The binder, an antibody Fv, covered one face of a helix, the strand beside it and nearby loops on a nucleotidyltransferase domain-containing protein from Cytophagales. This surface mixed small hydrophobic side chains with acidic ones and exposed backbone. All structures and effects described here came from computer prediction, not from measurement.

Target sequence: MTSLQQITSEFKQSMLRLYGDQLAQVILYGSYARGDYNAESDVDLAVVLHIERVERWREVERIAPVVVDLSVKYNCLISPIVLEASRLNGSQNLFIRHVRQEGIAL

Starting design: VH: QVQLVQSGAEVQKPGASVKVSCKASGYISRRYLINWVRQATGQGLEWMGWMWPRLGLIGYAQKFQGRVTLTRNTSISTAYMELTSLRSEDTAVYYCATSNLENPETLFLLLYWGQGTLVTVSS VL: DIQLTQSPSSLSASVGDSVTITCRASQGIGSALAWYQQRPGKVPEVLIYAASNLQSGVPSRFSGSGSGTDFTLTISSLQPEDVATYYCQKTNYYDGTFGQGTRLEIK

In silico complex, binder last:
Amino acid sequence: MTSLQQITSEFKQSMLRLYGDQLAQVILYGSYARGDYNAESDVDLAVVLHIERVERWREVERIAPVVVDLSVKYNCLISPIVLEASRLNGSQNLFIRHVRQEGIAL
Amino acid sequence: QVQLVQSGAEVQKPGASVKVSCKASGYISRRYLINWVRQATGQGLEWMGWMWPRLGLIGYAQKFQGRVTLTRNTSISTAYMELTSLRSEDTAVYYCATSNLENPETLFLLLYWGQGTLVTVSS
Amino acid sequence: DIQLTQSPSSLSASVGDSVTITCRASQGIGSALAWYQQRPGKVPEVLIYAASNLQSGVPSRFSGSGSGTDFTLTISSLQPEDVATYYCQKTNYYDGTFGQGTRLEIK
Repeated sequence: MTSLQQITSEFKQSMLRLYGDQLAQVILYGSYARGDYNAESDVDLAVVLHIERVERWREVERIAPVVVDLSVKYNCLISPIVLEASRLNGSQNLFIRHVRQEGIAL
Repeated sequence: QVQLVQSGAEVQKPGASVKVSCKASGYISRRYLINWVRQATGQGLEWMGWMWPRLGLIGYAQKFQGRVTLTRNTSISTAYMELTSLRSEDTAVYYCATSNLENPETLFLLLYWGQGTLVTVSS
Repeated sequence: DIQLTQSPSSLSASVGDSVTITCRASQGIGSALAWYQQRPGKVPEVLIYAASNLQSGVPSRFSGSGSGTDFTLTISSLQPEDVATYYCQKTNYYDGTFGQGTRLEIK
């Protein structure tokens, strides 16, 4: 199992523990999903929730201990975002379109 | 090696707020953390909280929860600490200092310190 | 947040003495403890990190030991420039709490 596979598996398991049925999916996106990453690349992860309105700062604060722990453990930089499942599917925002188009559901 | 330059001394009245800036220069790793520490004259060091500027992650010491807010502007490599509802006992020198994510045992080890910002709260 | 309690709060010693300062954590913190020296009018500087590792540039007369809840800073062969306040700090997640400090004076 590669380090990326270990990182993403542990992250997803932690999100399942934190959110339970509210967790819609975890998506790997960015350079690691495209395969063009380098030593300075973030591990970009989207946490998609079955919540009508996500307060990003609150949810990022909630997952921060997992991000810190895994970033230290694997000597990497995990970059999380949190968004609503409805927004993932319907938004025309350029960033969200990148997540939708290049992301890998984990 | 990181250099930290803080904003100048402030005088405030009780009930006001203060916002101290901390500009980082030199080699700045994406894994650096900014910590805030204060010290009243003749008193000990108090750790107030930390931020990971790259991601905007924040933690606060319990004593300061609700009165302190940490923010940053990454385009100018500057972190900010705002303290509200000031009282005379908040008179202190406020420091920013860096740590990093290289070792779980040293997450808050403060290697590089700003010069300090004196905040005086008087009626 | 944990508590760190230093002993003694202050001490006075002579050049050449060996002095010991202790730090007790309210909960186990493994080896995640640092010692700082703050000379009068200066910012604090790291002496020891991860309980026992000497920071680069720090004289070898400084040493640290301990793990769990009980930690010790030792200064052997005290020098005049060692007049300072010494602090312990917890350095692992979730908080970076300091001890209350120990003031060292030279007789």

Numbering ran sequentially along each chain and followed no antibody scheme. Each candidate was built on the running best and compared with it, beginning with the starting design.

## Candidate 1: heavy-chain L55N

Heavy-chain L55N gave a far better predicted binder. In CDR-H2, Leu55 had simply rested against target Ser79. Asn55 kept that contact and added a hydrogen bond to the backbone of target Ile78, while heavy-chain Trp50 came against target Val68. An exposed strand backbone offers polar groups that an amide can pair with and leucine cannot, which probably explained the gain. This became the running best.

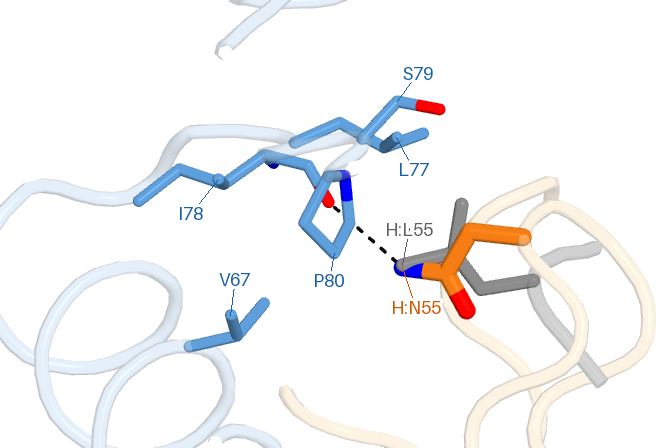
Heavy-chain L55N near target Ile78 and Ser79, with the old side chain in gray, the new one in orange and target residues in blue. Each close-up shows one of several predicted models, with close polar atoms joined by dashes; the text counts only contacts that most of the models share.

## Candidate 2: heavy-chain L57A and P104S

With heavy-chain L57A and P104S, the design was predicted to bind worse. Leu57 in CDR-H2 had covered target Val60, Ala64 and Val67, whereas alanine only grazed the first two. In CDR-H3, serine likewise gave up most of Pro104's contact with target Val72. Both substitutions took hydrophobic surface off the helix, so either could have been responsible, and neither was kept.

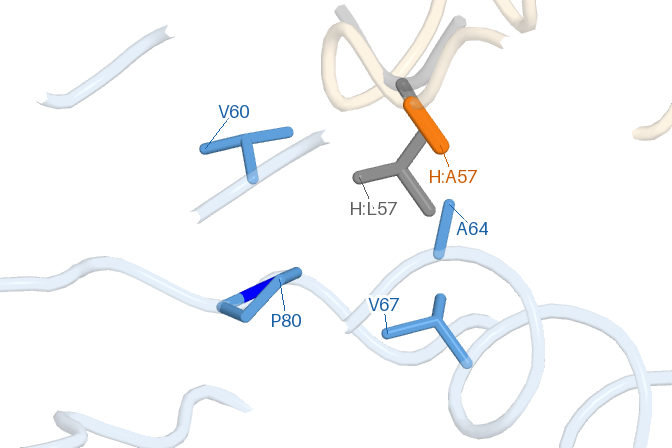
Heavy-chain L57A beside target Val60, Ala64, Val67 and Pro80.

## Candidate 3: heavy-chain R30S and I58Q

The predicted effect of heavy-chain R30S with I58Q was negative. Arg30 in CDR-H1 had formed a salt bridge and a backbone hydrogen bond with target Glu40, but serine retained only the contact with target Leu77. Heavy-chain Trp52 and Arg54 also came away from Leu77. Position 58 in CDR-H2 stayed marginal, brushing target Glu61 and Ala64 as before. The pair was dropped, with the share of each substitution unresolved.

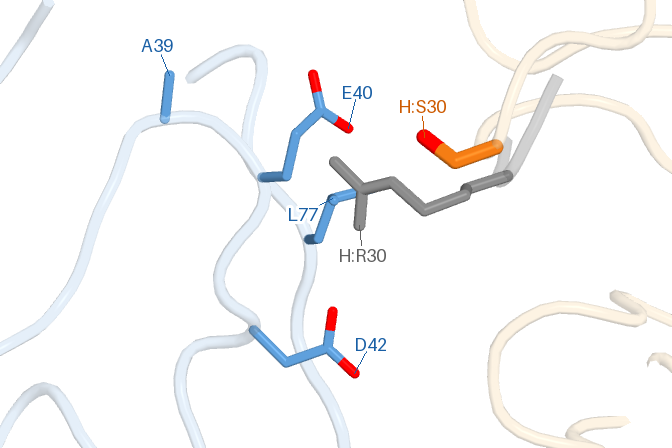
Heavy-chain R30S with target Glu40, Asp42 and Leu77.

## Candidate 4: heavy-chain E102K and P104R

Together, heavy-chain E102K and P104R were expected to enhance affinity. Arg104 preserved the proline's contact with target Val72 and reached target Asp69 to form a salt bridge, and heavy-chain Leu107 settled against target Val68. Position 102 made only glancing contact, first with target Asn75 and then with Val72. A more positive CDR-H3 may have suited the nearby acid, though neither substitution was tested alone here. Both entered the running best.

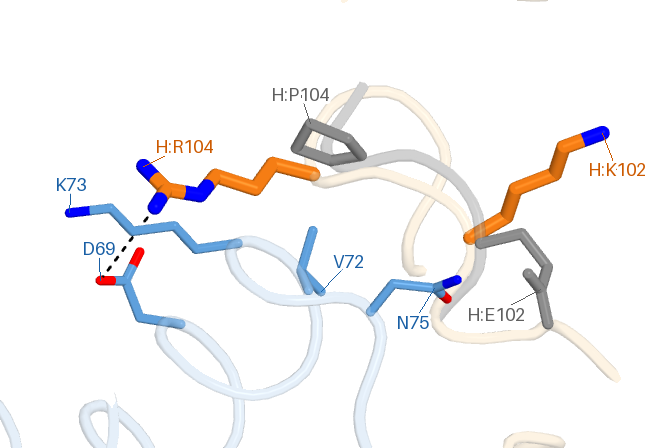
Heavy-chain P104R and E102K near target Asp69, Val72, Lys73 and Asn75.

## Candidate 5: heavy-chain R31G and light-chain Y94F

Combining heavy-chain R31G with light-chain Y94F produced a poorer predicted binder. Arg31 in CDR-H1 had hydrogen-bonded to the backbone of target Ser71 and Cys76 and leaned on Asn75. Glycine held none of this, and neighboring heavy-chain Arg30 lost its salt bridge to target Glu40. Phe94 in CDR-L3 met target Pro65 just as tyrosine had, making the missing arginine the likelier cause. Neither substitution went forward.

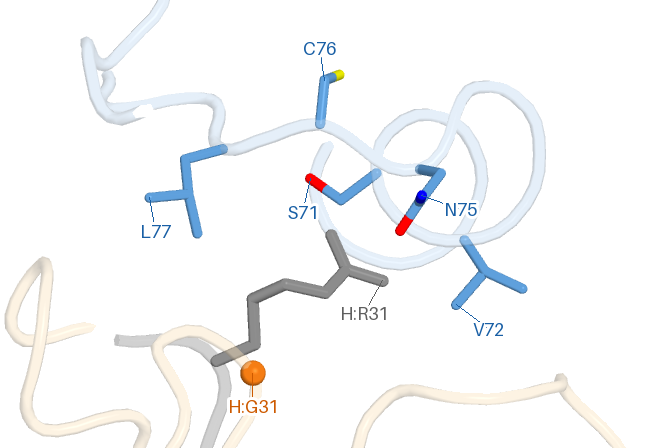
Heavy-chain R31G facing target Ser71, Asn75 and Cys76.

## Candidate 6: heavy-chain I58P and N103S

Heavy-chain I58P plus N103S was predicted to be deleterious and was set aside. Pro58 skimmed target Val60, Glu61 and Ala64, where isoleucine had skimmed only Ala64, and position 103 in CDR-H3 remained faintly in touch with target Val72. Elsewhere, heavy-chain Trp50 gained target Ala64 and heavy-chain Gln65 hydrogen-bonded to target Glu61, while heavy-chain Arg54 left target Leu77. These mixed shifts offered no clear explanation.

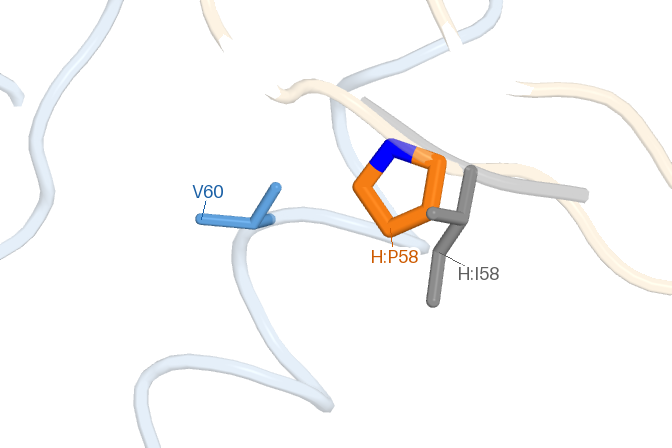
Heavy-chain I58P near target Val60.

## Candidate 7: heavy-chain I58P

On its own, heavy-chain I58P was expected to reduce affinity, so proline was sufficient for a loss without N103S. It made only faint contact with target Val60 and Glu61. Heavy-chain framework residues Tyr60 and Gln65 engaged target Glu61, but heavy-chain Asn55 slipped off target Ser79. Proline restricts the backbone and lacks an amide hydrogen, so it may have distorted CDR-H2. Ile58 stayed.

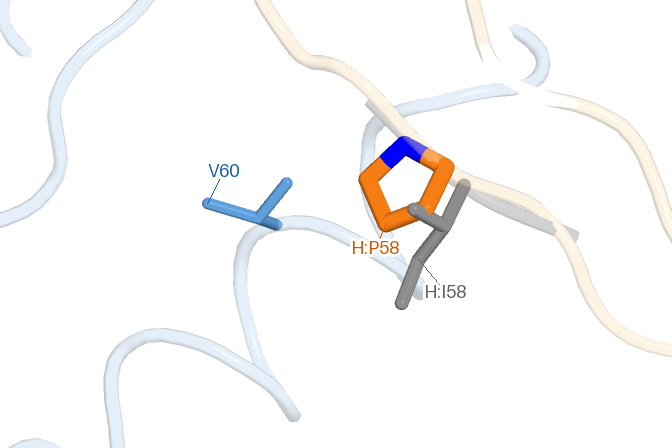
Heavy-chain I58P, shown with target Val60.

## Candidate 8: light-chain Y94I

Light-chain Y94I was predicted to be neutral. Tyr94 had lain against target Pro65, and isoleucine found no lasting contact with the target. Aromatic rings often stack well on proline, but this pairing apparently contributed little in this design. The running best kept its tyrosine.

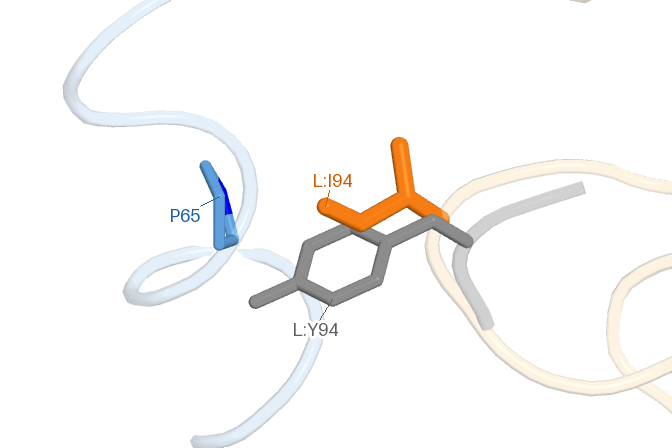
Light-chain Y94I next to target Pro65.

## Candidate 9: heavy-chain I58P and L101I

The candidate carrying heavy-chain I58P and L101I was predicted to bind worse. In CDR-H3, Ile101 touched target Val68 as well as the Val72 that leucine had covered. Pro58 again sat loosely by the helix, with heavy-chain Gln65 gaining target Glu61 and heavy-chain Arg54 losing target Leu77. Since proline alone had been unfavorable, this result said little about L101I beyond its failure to compensate. Both were discarded.

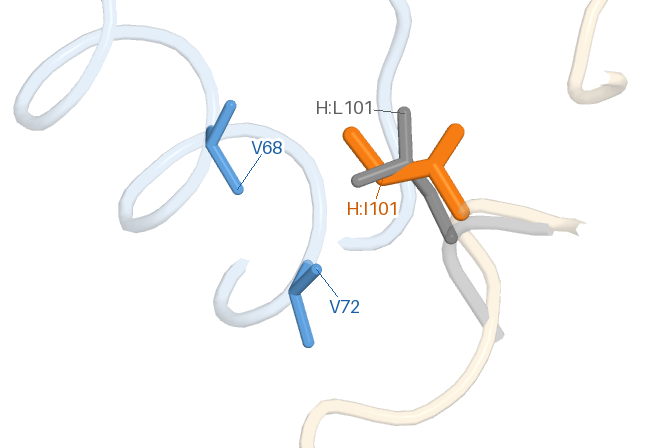
Heavy-chain L101I beside target Val68 and Val72.

## Candidate 10: heavy-chain L101A and R104V

For heavy-chain L101A with R104V, the predicted effect was strongly negative. Leu101 and Arg104 had both pressed on target Val72, and the arginine had also paired with target Asp69. The variant could not be placed reliably on the target, so its contacts were unknown. Shortening both side chains at once plausibly undid the hold of CDR-H3 on the helix. The running best was unchanged.

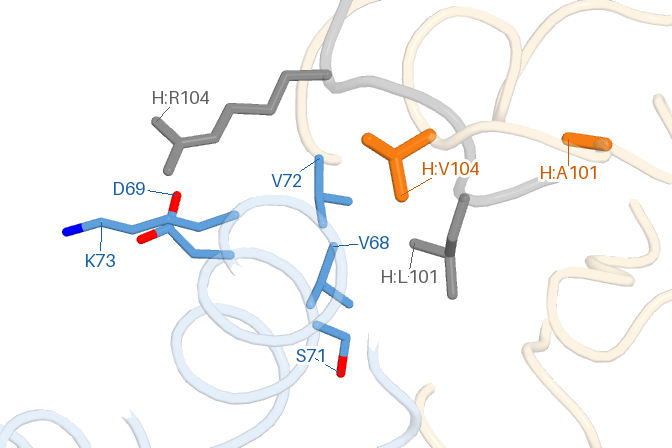
Heavy-chain R104V and L101A, laid onto the earlier design's pose, near target Val68, Asp69 and Val72.

## Candidate 11: heavy-chain R30K

Heavy-chain R30K left predicted binding about the same and was not adopted. Lysine stayed against target Leu77 but lost the arginine's contact and salt bridge with target Glu40. That bridge therefore seemed dispensable, perhaps because exposed ion pairs gain little over contact with water.

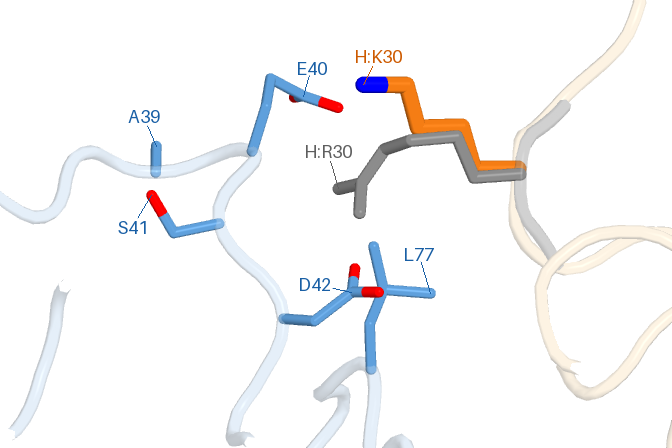
Heavy-chain R30K with target Glu40, Asp42 and Leu77.

## Candidate 12: heavy-chain R31V

A poorer predicted binder resulted from heavy-chain R31V. Valine only brushed target Leu77, forfeiting the hydrogen bonds to the backbone of target Ser71 and Cys76 and the contact with Asn75. Arginine can donate to several carbonyls where a helix ends, which neither a valine side chain nor the earlier glycine could do. That likely accounted for the loss, and Arg31 was retained.

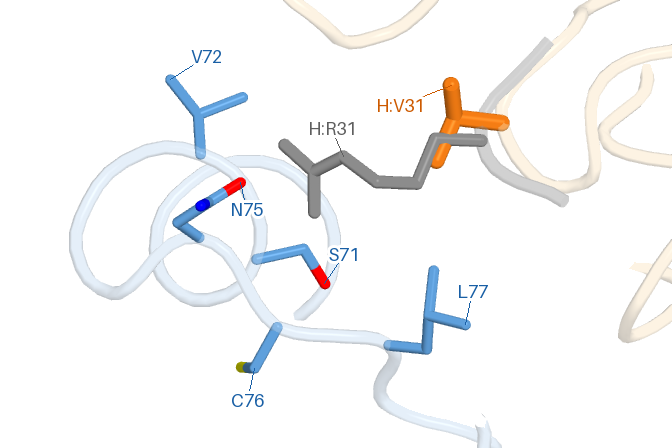
Heavy-chain R31V facing target Ser71, Asn75, Cys76 and Leu77.

## Candidate 13: heavy-chain R104L and light-chain Y93G

Heavy-chain R104L with light-chain Y93G was predicted to bind far better. Leu104 lay against target Asp69 and Val72 without the salt bridge, and Gly93 in CDR-L3 gave up the tyrosine's contacts with target Pro65 and Val68. Meanwhile, heavy-chain Trp50, Trp52 and Gln65 gained target Ala64, Val68 and Glu61 respectively, although heavy-chain Arg54 left target Leu77. The smaller side chains may have let the helix seat more snugly, but this comparison could not divide the credit. Both joined the running best.

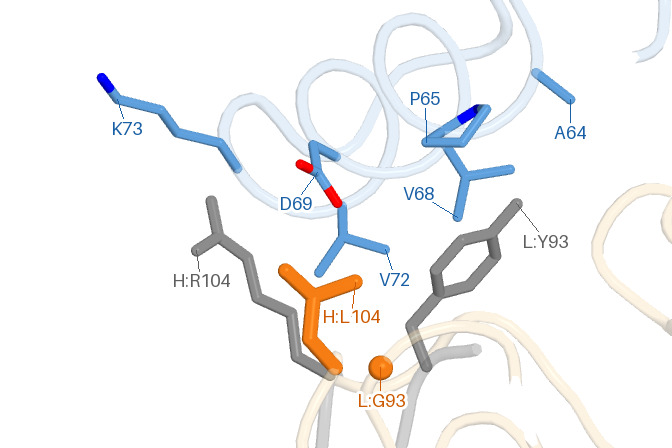
Heavy-chain R104L and light-chain Y93G along target Pro65, Val68, Asp69 and Val72.

## Candidate 14: heavy-chain R54E and L104R

Heavy-chain R54E and L104R together were expected to reduce affinity sharply. In CDR-H2, Glu54 replaced a salt bridge to target Asp42 with two negative charges close together. The restored Arg104 touched target Val72 and hydrogen-bonded to the backbone of Asp69, but formed no salt bridge. Heavy-chain Trp52 lost target Val68, and light-chain Tyr94 lost a hydrogen bond to the backbone of target Pro65. Either site looked a plausible cause, and the pair was rejected.

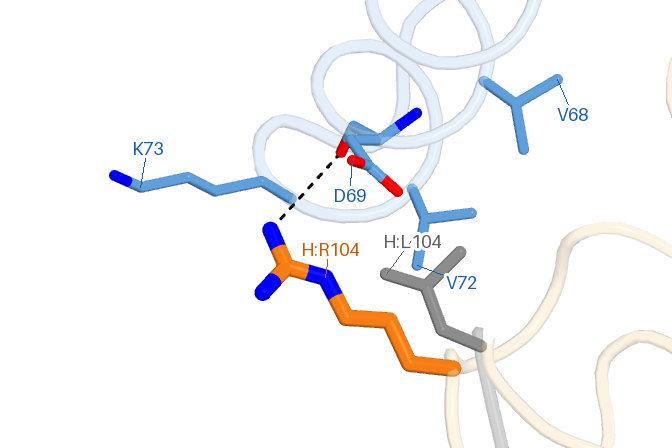
Heavy-chain L104R near target Val68, Asp69 and Val72.

## Candidate 15: heavy-chain R54E

Taken alone, heavy-chain R54E had essentially no predicted effect. The salt bridge to target Asp42 again gave way to like charges side by side, and heavy-chain Arg30 lost some contact with target Glu40. The contacts did not explain this tolerance, though water may have screened the charges. Arg54 remained, and suspicion for the previous loss moved to position 104.

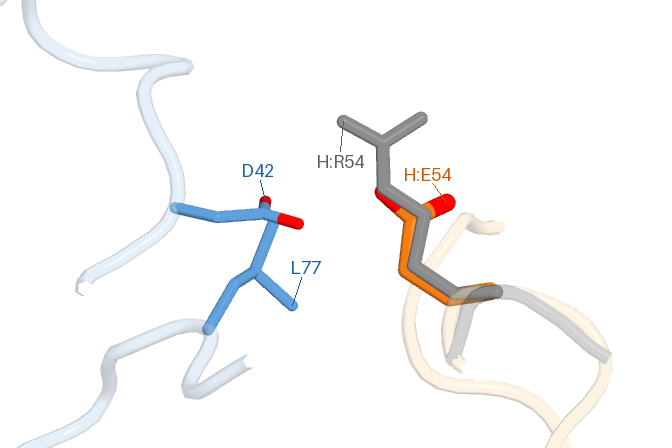
Heavy-chain R54E beside target Asp42 and Leu77.

## Candidate 16: heavy-chain L104R

Heavy-chain L104R by itself was predicted to be strongly deleterious. Arginine held target Val72 but lost Asp69. Heavy-chain Trp52 and light-chain Tyr94 both left target Val68, and Tyr94 lost its hydrogen bond to the backbone of target Pro65. Arginine had been part of an earlier gain over proline, but with light-chain Gly93 present, leucine evidently fitted much better and seemed to support the surrounding contacts. Leu104 was kept.

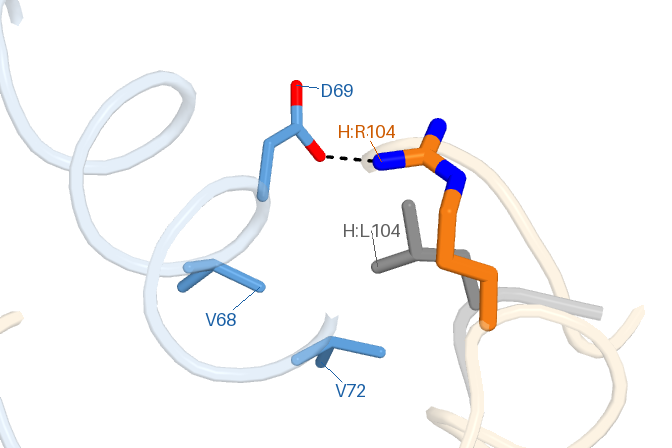
Heavy-chain L104R against target Val68, Asp69 and Val72.

## What the predictions favored

The overall best was candidate 13, a far better predicted binder than the start, with a confidently modelled interface. It carried heavy-chain L55N, E102K and P104L and light-chain Y93G.

Final design: VH: QVQLVQSGAEVQKPGASVKVSCKASGYISRRYLINWVRQATGQGLEWMGWMWPRNGLIGYAQKFQGRVTLTRNTSISTAYMELTSLRSEDTAVYYCATSNLKNLETLFLLLYWGQGTLVTVSS VL: DIQLTQSPSSLSASVGDSVTITCRASQGIGSALAWYQQRPGKVPEVLIYAASNLQSGVPSRFSGSGSGTDFTLTISSLQPEDVATYYCQKTNGYDGTFGQGTRLEIK

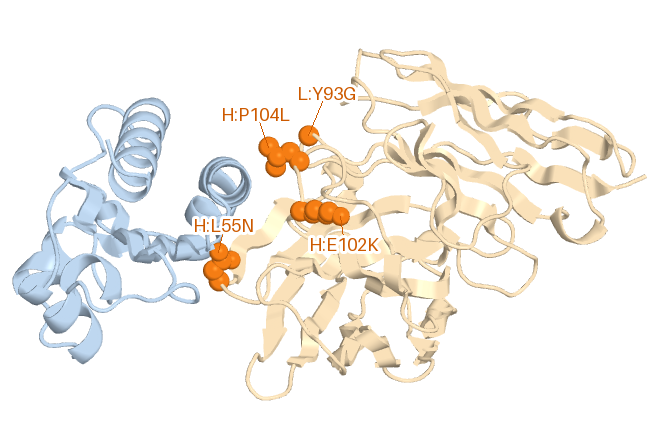
The whole final complex, with the target in pale blue, the binder in pale orange and side chains that differ from the start as orange spheres.

The predictions favored hydrophobic cover along the target helix, from Ala64 through Val67 and Val68 to Val72. Heavy-chain Trp50, Trp52, Leu57, Leu101, Leu104 and Leu107 supplied it, with the clearest evidence for leucine at 104. Light-chain Tyr94 added hydrogen bonds to target Pro65 and Asp69 in the final design, though it was only varied before those appeared. The separate contributions of heavy-chain Lys102 and light-chain Gly93 remained unknown.

Exposed target backbone called for polar partners: asparagine at heavy-chain 55 for target Ile78, and arginine at heavy-chain 31 for target Ser71 and Cys76. Salt bridges to target Glu40 and Asp42 mattered little, and leucine at heavy-chain 104 was preferred despite being unable to pair with target Asp69. The changes to avoid were proline at heavy-chain 58, a short nonpolar residue at 31, a return to arginine at 104 and, on the evidence of paired substitutions only, trimming the heavy-chain leucines at 57 or 101 to alanine.